# Editing a minibinder against a heme-binding protein

The target is a heme-binding protein, shown as a chain that may be just one domain of it. The binding site is formed mostly by helices and loops, with a strand at one edge.

Target sequence: MKSKYYLTQADAEFLMEEAQKYAIEHNFKVSIAIVDETSSLLLMKRLDGASPLSSHLCLEKAKCSSISGRPSKFYEELLQSGRLGFLSMPSAQGMLEGGKPIIYDGQILGAIGVSGVQSFEDAEIAQHAIDTFLKKQNS

Starting minibinder, 69 residues: SNPFIDALDKAAEDKDLDAMEKLFEENGKDYDPDDLAFQPFDLDNPDDQKLAYALFVYNALKREKLAQQ

Backbone model:
């Protein structure tokens, strides 16, 4: 029998705060969504200046990463290679760079998705929050 | 080409979760979906593309089925 880790509401607040601080420091106007291992929303923020569309896309990117355990960019690249069957799947609209899975001890805990700036910057915000969160758990 | 991966790709295109579960059960030693989630895939490898596609479909359909219970 193996223990199951999960994201708490407090974990989601920590992840959001780190993502938000990084975005503000770099003047990135983004929306940020955090979902759990079932792809269910835990927390979302649209920062001032971020488009309404970004609030939709950040959630879809997070769902894509939570379903797969992979960066949403991975599926963007598969679509570019011609695997168009993905367009019929849930969260297909999130198959764009900016979603990152939260993985701890071999378990997918959920994901964070970011939208609003260049896609690689969206991904940087997400990865920063995850790296900081995981570093805290390992210290 | 790998006959299991080809069968799984077809079941994924058909969105046939029952067929996918059966295929994984019959081949579980080599193709455990929980282990495959963390496998590094080479996107230039056609079999890896099929596996990546099938795993996404499988995970999405399983979550959808559980949400309906």
């Amino acid at each position: 029998m193996k223990s199951k880790y999960y994201l708490t509401q407090a974990d989601a607040e920590f992840l959001m705060e780190e993502a938000q601080k990084y975005a503000i420091e770099h003047n990135f106007k983004v929306s940020i969504a955090i979902v759990d291992e079932t792809s269910s929303l835990l927390l979302m923020k649209r920062l001032d200046g971020a488009s309404p569309l970004s609030s939709h896309l950040c959630l879809e990117k997070a769902k894509c990463s939570s379903i797969s355990g992979r960066p949403s960019k991975f599926y963007e690249e598969l679509l570019q290679s011609g695997r168009l069957g993905f367009l019929s799947m849930p969260s297909a609209q999130g198959m764009l760079e900016g979603g990152k899975p939260i993985i701890y001890d071999g378990q997918i805990l959920g994901a964070i998705g970011v939208s609003g700036v260049q896609s690689f910057e969206d991904a940087e915000i997400a990865q920063h929050a995850i790296d900081t969160f995981l570093k805290k758990q390992n210290s | 080409s790998n006959p299991f991966i080809d069968a799984l790709d077809k079941a994924a295109e058909d969105k046939d979760l029952d067929a996918m579960e059966k295929l994984f059960e019959e081949n579980g030693k080599d193709y455990d979906p929980d282990d495959l989630a963390f496998q590094p895939f080479d996107l230039d490898n056609p079999d890896d593309q099929k596996l990546a596609y099938a795993l996404f479909v499988y995970n999405a359909l399983k979550r959808e089925k559980l949400a309906q219970q």

All structures and binding effects here are model predictions, and experiments might show something different. Each round edits the reference, meaning the best design so far. Edits carry forward only when a variant becomes the new reference.

## Helix 3 and the edges of the interface

Q: Round 1 makes E13D+L36E+Q39V+A60P. Binder E13 grazes target R83, the backbones of L36 and Q39 hydrogen-bond to target R70, and A60 rests on target P90. How would you rate this for binding?

A: Very harmful, most likely: the model cannot place the binder with confidence. Proline may disrupt helix 4, but no edit can be singled out.

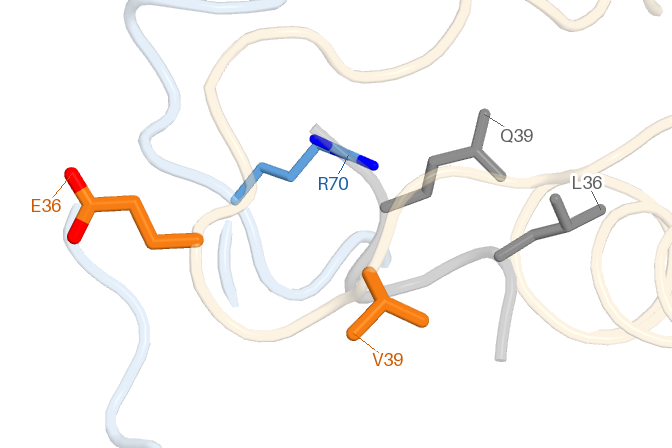
Q39V and L36E near target R70, with the variant overlaid on the earlier pose, old side chains in gray, new ones in orange and target residues in blue. Dashes in these pictures mark polar contacts in a single prediction; the description keeps to bonds found in a majority of the models.

Q: Round 2 makes F38L in helix 3, where the phenylalanine lies against target I103, G106 and I108. Would skipping it mean missing a better binder?

A: No, it is predicted to bind about the same. Leucine loses target I103 but keeps the other two, so this patch seems not to need a ring. The reference stays.

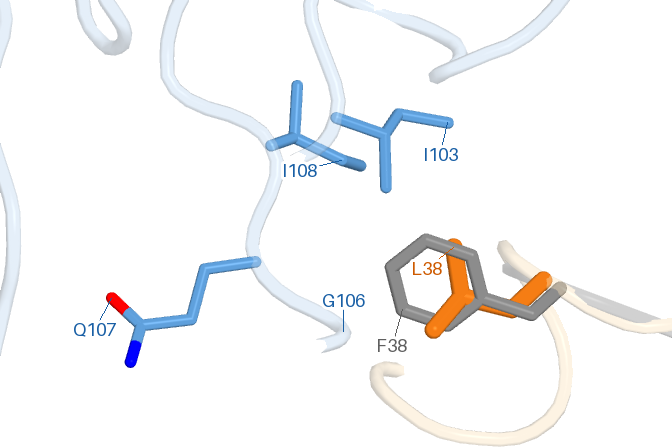
F38L beside target I103, G106, Q107 and I108.

Q: Round 3 makes E13Q in helix 1, where the glutamate only brushes target R83. What's the verdict?

A: Unfavorable: weaker predicted binding, with no reliable pose. The acid may attract the arginine from a distance, though so faint a contact explains little.

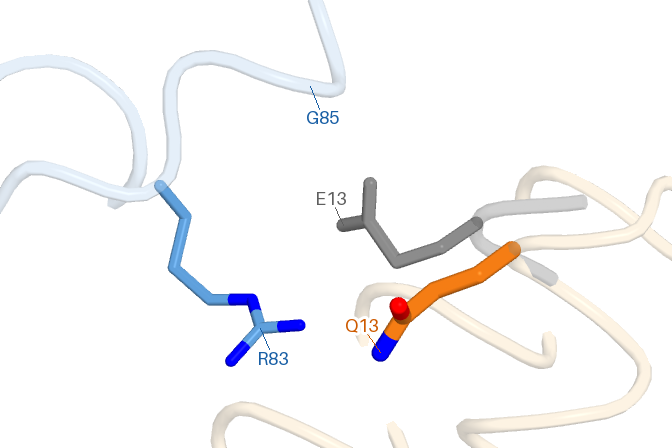
E13Q near target R83 and G85.

## Helix 4 and the contact with target R83

Q: Round 4 makes F38L+L43I+Y53A+A60V. Binder F38 covers the target's I103 patch, L43 meets target F74, E77 and L78, Y53 meets target R83, G85 and F86, and A60 meets target P90. Good or bad for binding?

A: Good, by prediction, and this becomes the reference. L38 and I43 keep their predecessors' partners, A53 retains only target F86, and V60 adds target I67 and M89. The binder's A52 backbone gains a hydrogen bond to target Y75, while binder N59 stops packing against target I67. Helix 4 may sit more snugly, but this round cannot divide the credit.

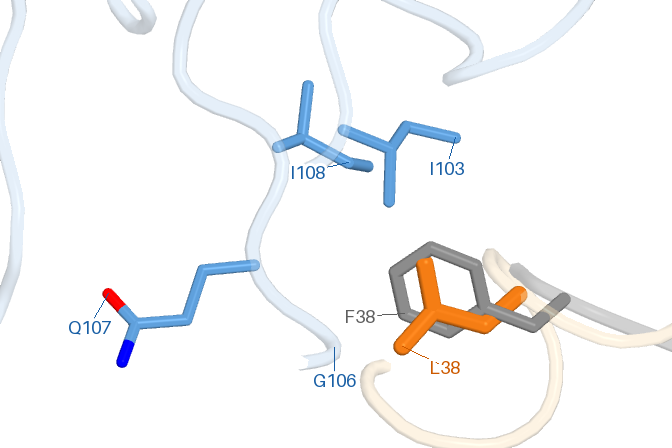
F38L, one of this round's edits, beside target I103, G106, Q107 and I108.

Q: Round 5 makes D9P+L38E+K50G+F56E. Binder D9 forms a salt bridge with target R83, K50 grazes that arginine, and L38 covers the target's I103 patch. F56 nestles among target C64, I67, S68, Y75, F86, M89 and M95. How does affinity change?

A: It is predicted to fall sharply, and no credible complex forms. Two acids land on nonpolar surfaces, and proline and glycine can destabilize helices, so there are several possible causes.

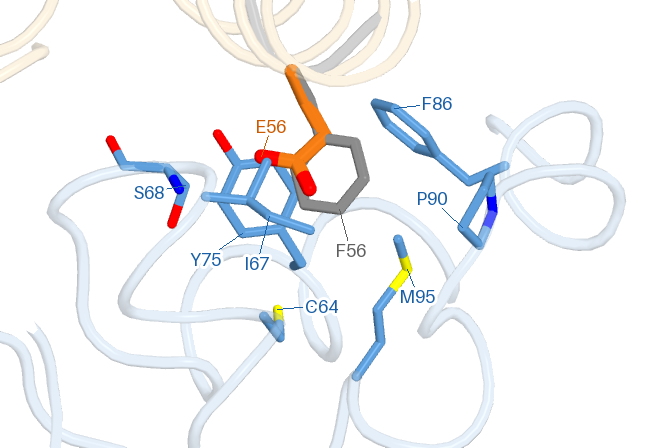
F56E overlaid on the earlier pose, among target C64, I67, S68, Y75, F86, P90 and M95.

Q: Round 6 makes D9W alone, replacing the aspartate paired with target R83. How does it rate?

A: Very harmful, most likely, with the binder's placement left uncertain. Tryptophan cannot form the salt bridge, and its bulk may also crowd the arginine.

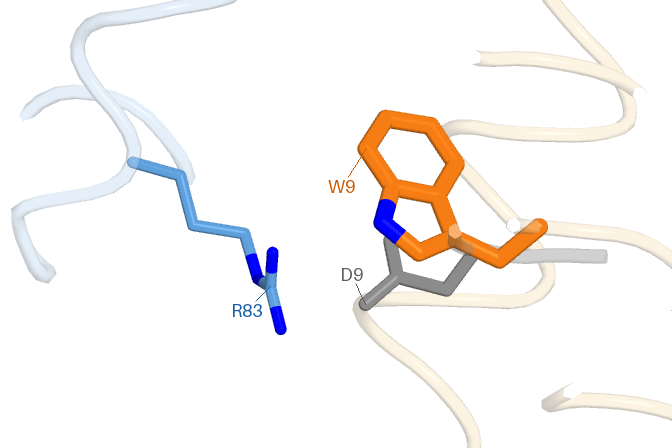
D9W beside target R83.

## From helix 3 to the middle of helix 4

Q: Round 7 makes L36Y, at a residue whose backbone hydrogen-bonds to target R70. Would leaving it out cost us a better binder?

A: No, predicted binding declines. Y36 reaches target G69, I103 and I108, and binder N59 regains target I67. However, binder residues 36 and 37 lose their bonds to target R70, and L38 loses target I103 and G106. The ring seems to gain its contacts by displacing helix 3.

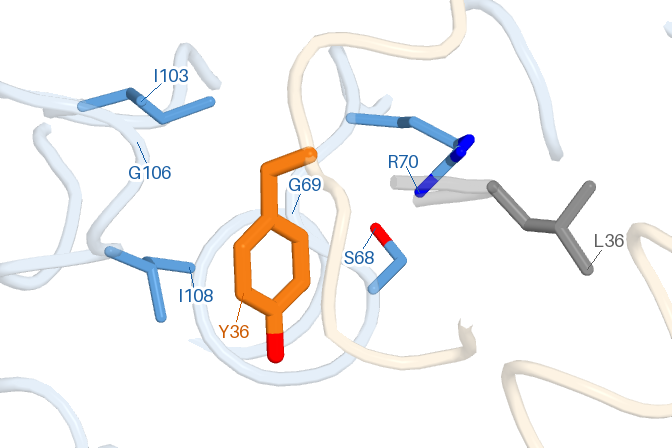
L36Y with the old binder overlaid on the new pose, near target G69, R70, I103 and I108.

Q: Round 8 makes I43L, restoring the original residue where isoleucine touches target F74, E77 and L78. What's the binding verdict?

A: Unfavorable: the model expects weaker binding. Leucine has the same partners, so the contacts do not explain it. Isoleucine branches nearer the backbone and may steady this loop, which suggests that L43I contributes to the gain in round 4.

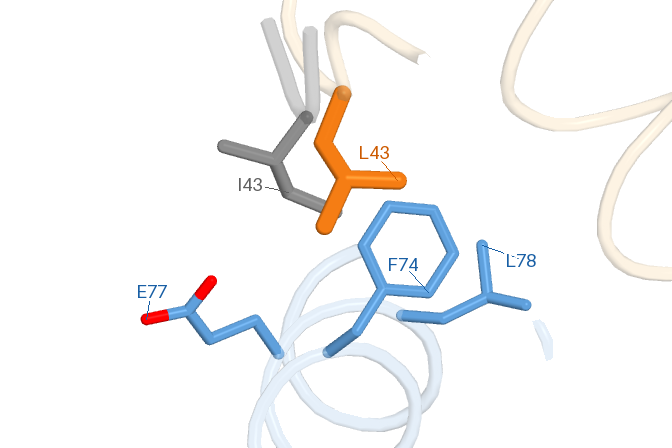
I43L against target F74, E77 and L78.

Q: Round 9 makes A52K. The alanine touches target F74, and its backbone hydrogen-bonds to target Y75. Good or bad?

A: Very bad, by prediction, with no dependable pose. Helix 4 runs close to the target here, probably leaving no room for a long, charged side chain.

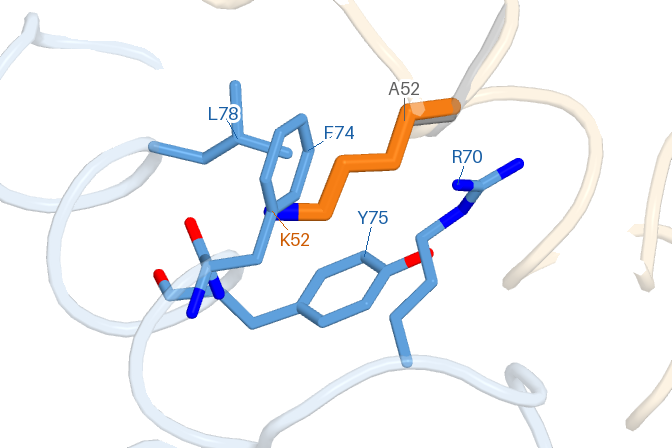
A52K overlaid on the earlier pose, near target R70, F74, Y75 and L78.

Q: Round 10 makes F56D, replacing the ring surrounded by target I67, Y75, F86, M89 and their neighbors. What happens to affinity?

A: It probably drops steeply, and the model settles on no clear complex. Aspartate would leave this largely nonpolar pocket underfilled and bury a charge in it. F56E may do similar damage in round 5.

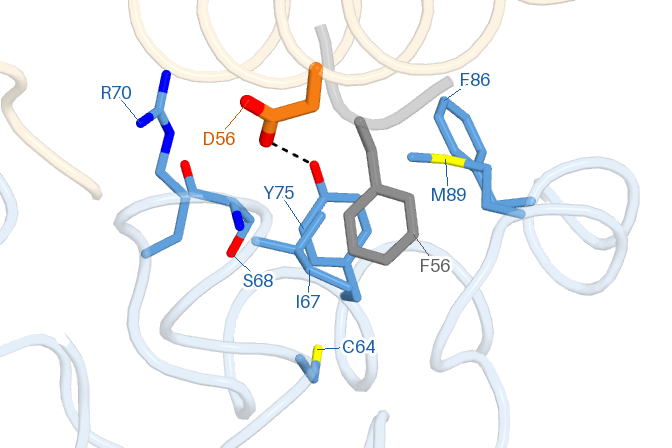
F56D among target C64, I67, S68, R70, Y75, F86 and M89.

## Along helix 4 and the loop before it

Q: Round 11 makes K15Y+A53V+V57F+R63Q. Binder K15 hydrogen-bonds to target S88, A53 touches target F86, and V57 touches target M89. R63 hydrogen-bonds to target S39 and the backbones of target E37 and S66, and lies against target T38 and I67. How would you rate the set?

A: Harmful, most likely. Y15 has no lasting contact, yet V53 adds target R83, F57 and Q63 keep the old partners, and binder N59 regains target I67. The lost hydrogen bond, lost charges or added bulk could each be responsible.

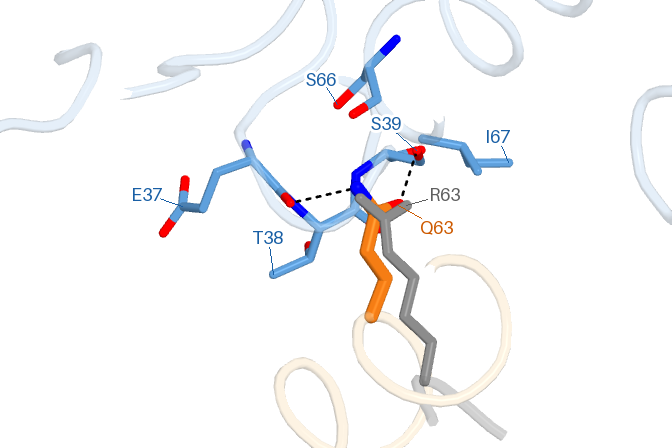
R63Q beside target E37, T38, S39, S66 and I67.

Q: Round 12 makes I43D, where isoleucine sits against target F74, E77 and L78. Would passing over it mean missing a better binder?

A: No, binding is expected to decline. D43 keeps target F74 but sits near the like charge of target E77. Although binder V57 gains target F86, binder A37, Q49 and V60 lose target R70, L78 and M89, respectively. Repulsion and poorer packing plausibly shift the whole interface.

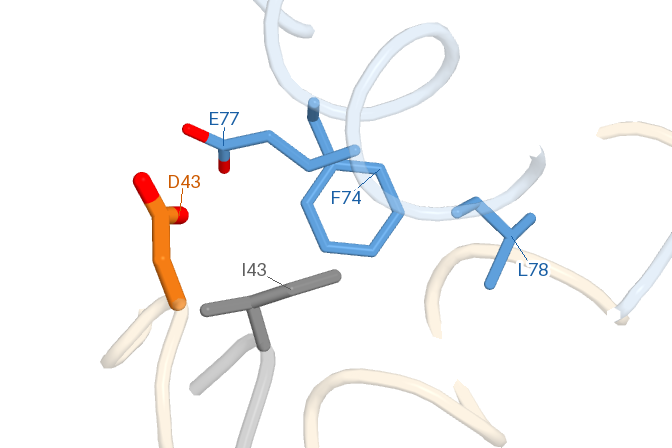
I43D beside target F74, E77 and L78.

Q: Round 13 makes N2S+I43P+N59F+L66K. Binder N2 and L66 have no persistent target contacts, I43 meets target F74, E77 and L78, and N59 hydrogen-bonds to the backbone of target I67. What's the verdict?

A: Strongly unfavorable: much weaker predicted binding and no trustworthy pose. Proline may reshape the loop, and phenylalanine lacks asparagine's hydrogen-bonding amide, but neither effect is isolated.

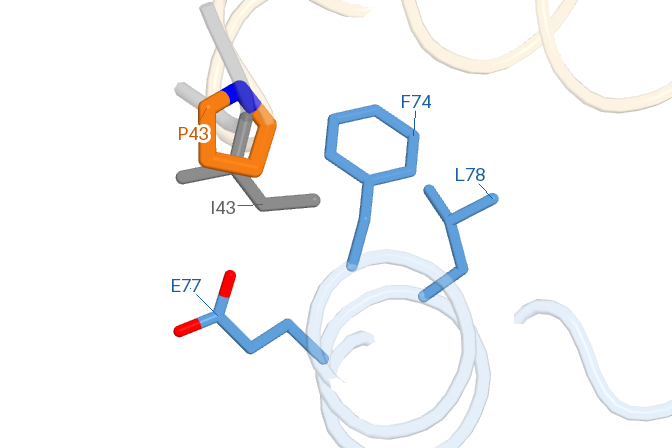
I43P near target F74, E77 and L78.

Q: Round 14 makes R63F, replacing the arginine that hydrogen-bonds to target E37, S39 and S66. Good or bad for binding?

A: Very bad in the model, which cannot dock the binder convincingly. A phenyl ring offers these polar groups no hydrogen bonds. Glutamine keeps those bonds in round 11, so a flexible donor seems to matter for holding the pose.

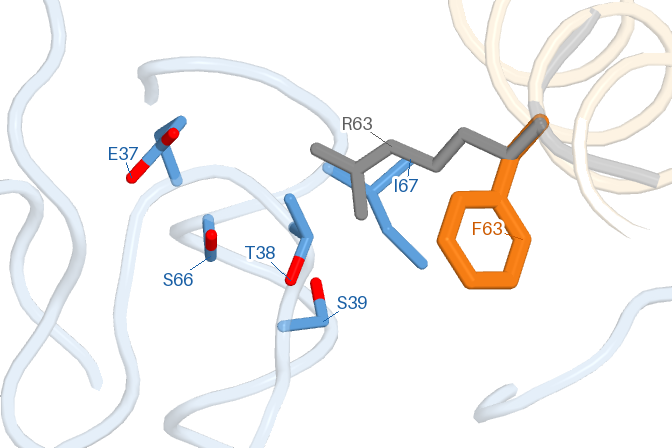
R63F overlaid on the earlier pose, near target E37, T38, S39, S66 and I67.

## Around target I103, R70 and F74

Q: Round 15 makes L38R, where leucine covers target I103, G106 and I108. How does it change affinity?

A: It probably lowers it greatly, leaving the pose unresolved. Phenylalanine and leucine both suit this nonpolar patch, whereas arginine would likely pay to shed water without finding an opposite charge.

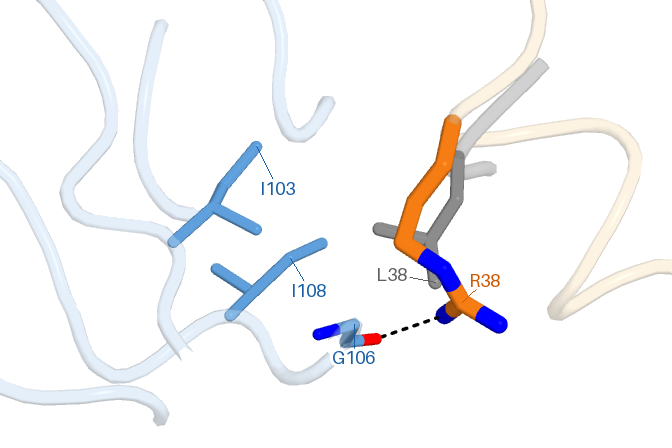
L38R near target I103, G106 and I108.

Q: Round 16 makes L36D, at a residue that holds target R70 through its backbone. How does it rate?

A: Very harmful, most likely, with no convincing complex. A backbone bond alone does not explain this. Leucine may help shape helix 3, or the acid may sit poorly near the target's nonpolar patch.

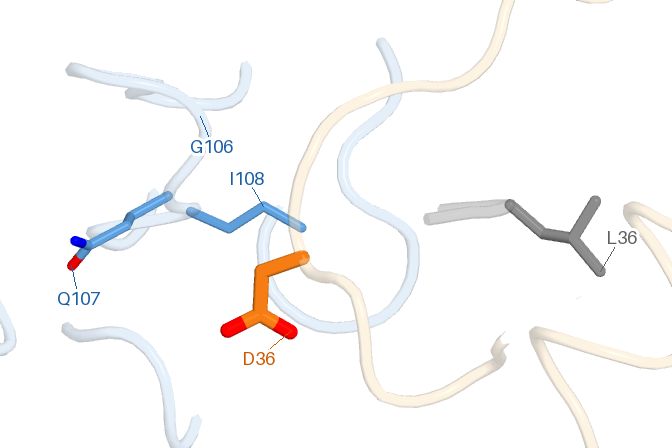
L36D overlaid on the earlier pose, near target G106, Q107 and I108.

Q: Round 17 makes F41L in the binder loop, where the ring leans on target R70 and F74. Would skipping it mean missing a better binder?

A: Yes, keep it: it is predicted to bind better and becomes the reference. L41 touches the same two residues, so the contacts leave the gain unexplained. A smaller nonpolar side chain may fit more easily.

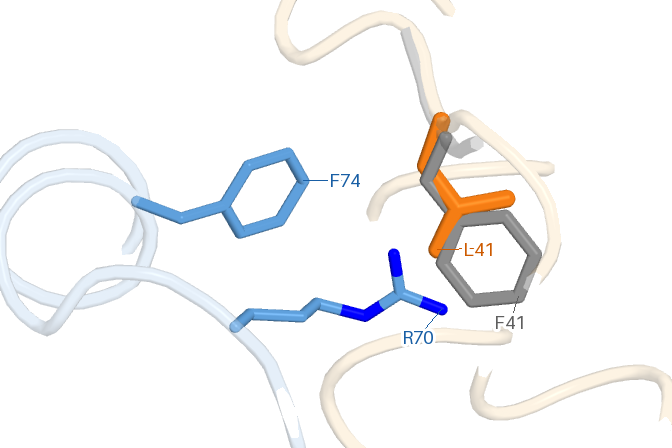
F41L against target R70 and F74.

Q: Round 18 makes A37Q, where the alanine's backbone hydrogen-bonds to target R70. What's the binding verdict?

A: Favorable: stronger predicted binding, so Q37 joins the reference. The backbone bond persists and no new contact appears. Glutamine may suit the local shape or the surrounding water, but the cause is unclear.

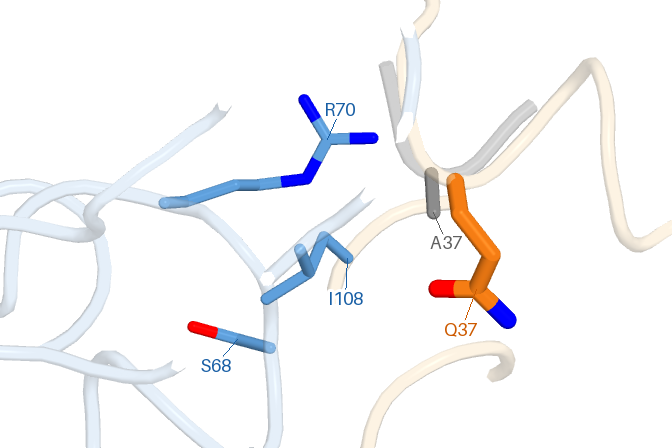
A37Q near target S68, R70 and I108.

Q: Round 19 makes A52G. The alanine lies against target F74, with its backbone bonded to target Y75. Good or bad?

A: Good, by prediction, and G52 enters the reference. The bond to target Y75 survives, while the contact with target F74 goes, as does binder L38's with target I108. Glycine usually destabilizes a helix, but here it may allow a closer approach, consistent with lysine's poor showing in round 9.

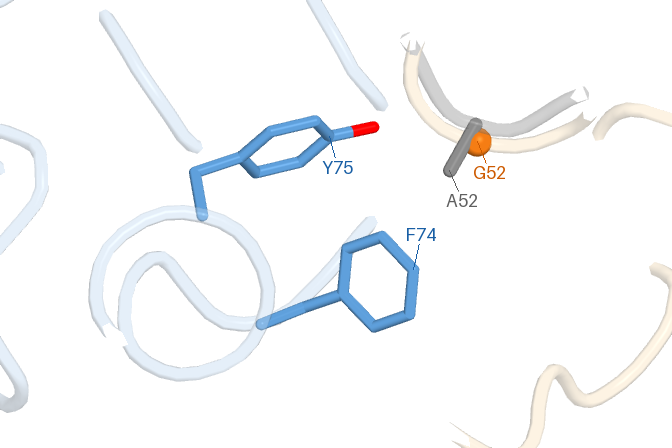
A52G beside target F74 and Y75.

## The whole interface

The best design is the round 19 reference, carrying A37Q+F38L+F41L+L43I+A52G+Y53A+A60V. It is predicted to bind far better than the start, and its interface is modelled with confidence.

Final sequence: SNPFIDALDKAAEDKDLDAMEKLFEENGKDYDPDDLQLQPLDIDNPDDQKLGAALFVYNVLKREKLAQQ

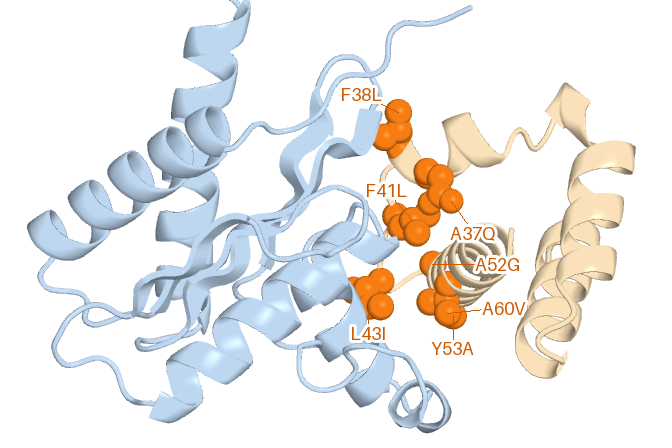
The final complex, with the target in pale blue, the binder in pale orange and side chains that differ from the start as orange spheres.

The predictions favor a binder whose helix 4 sets F56 among target I67, Y75, F86, M89 and M95, with very little bulk at position 52 beside target Y75. Binder A53, V57 and V60 extend this nonpolar face, though none is tested alone. In the preceding loop, the predictions favor aliphatic side chains against target F74: leucine at 41 and isoleucine at 43. Position 38 suits leucine or phenylalanine on the target's I103 patch.

Polar contacts surround this core. The model favors keeping binder D9 paired with target R83, an acid at 13, and R63's hydrogen bonds to target E37, S39 and S66. The backbones of binder residues 36, 37 and 39 hold target R70, with leucine preferred at 36 and glutamine at 37.

The predictions argue against an acid at 36, 43 or 56, a long basic side chain at 38 or 52, and the aromatic replacements tried at 9, 36 and 63. Extra contacts are a poor guide here, since several of the predicted gains come from smaller side chains that touch nothing new.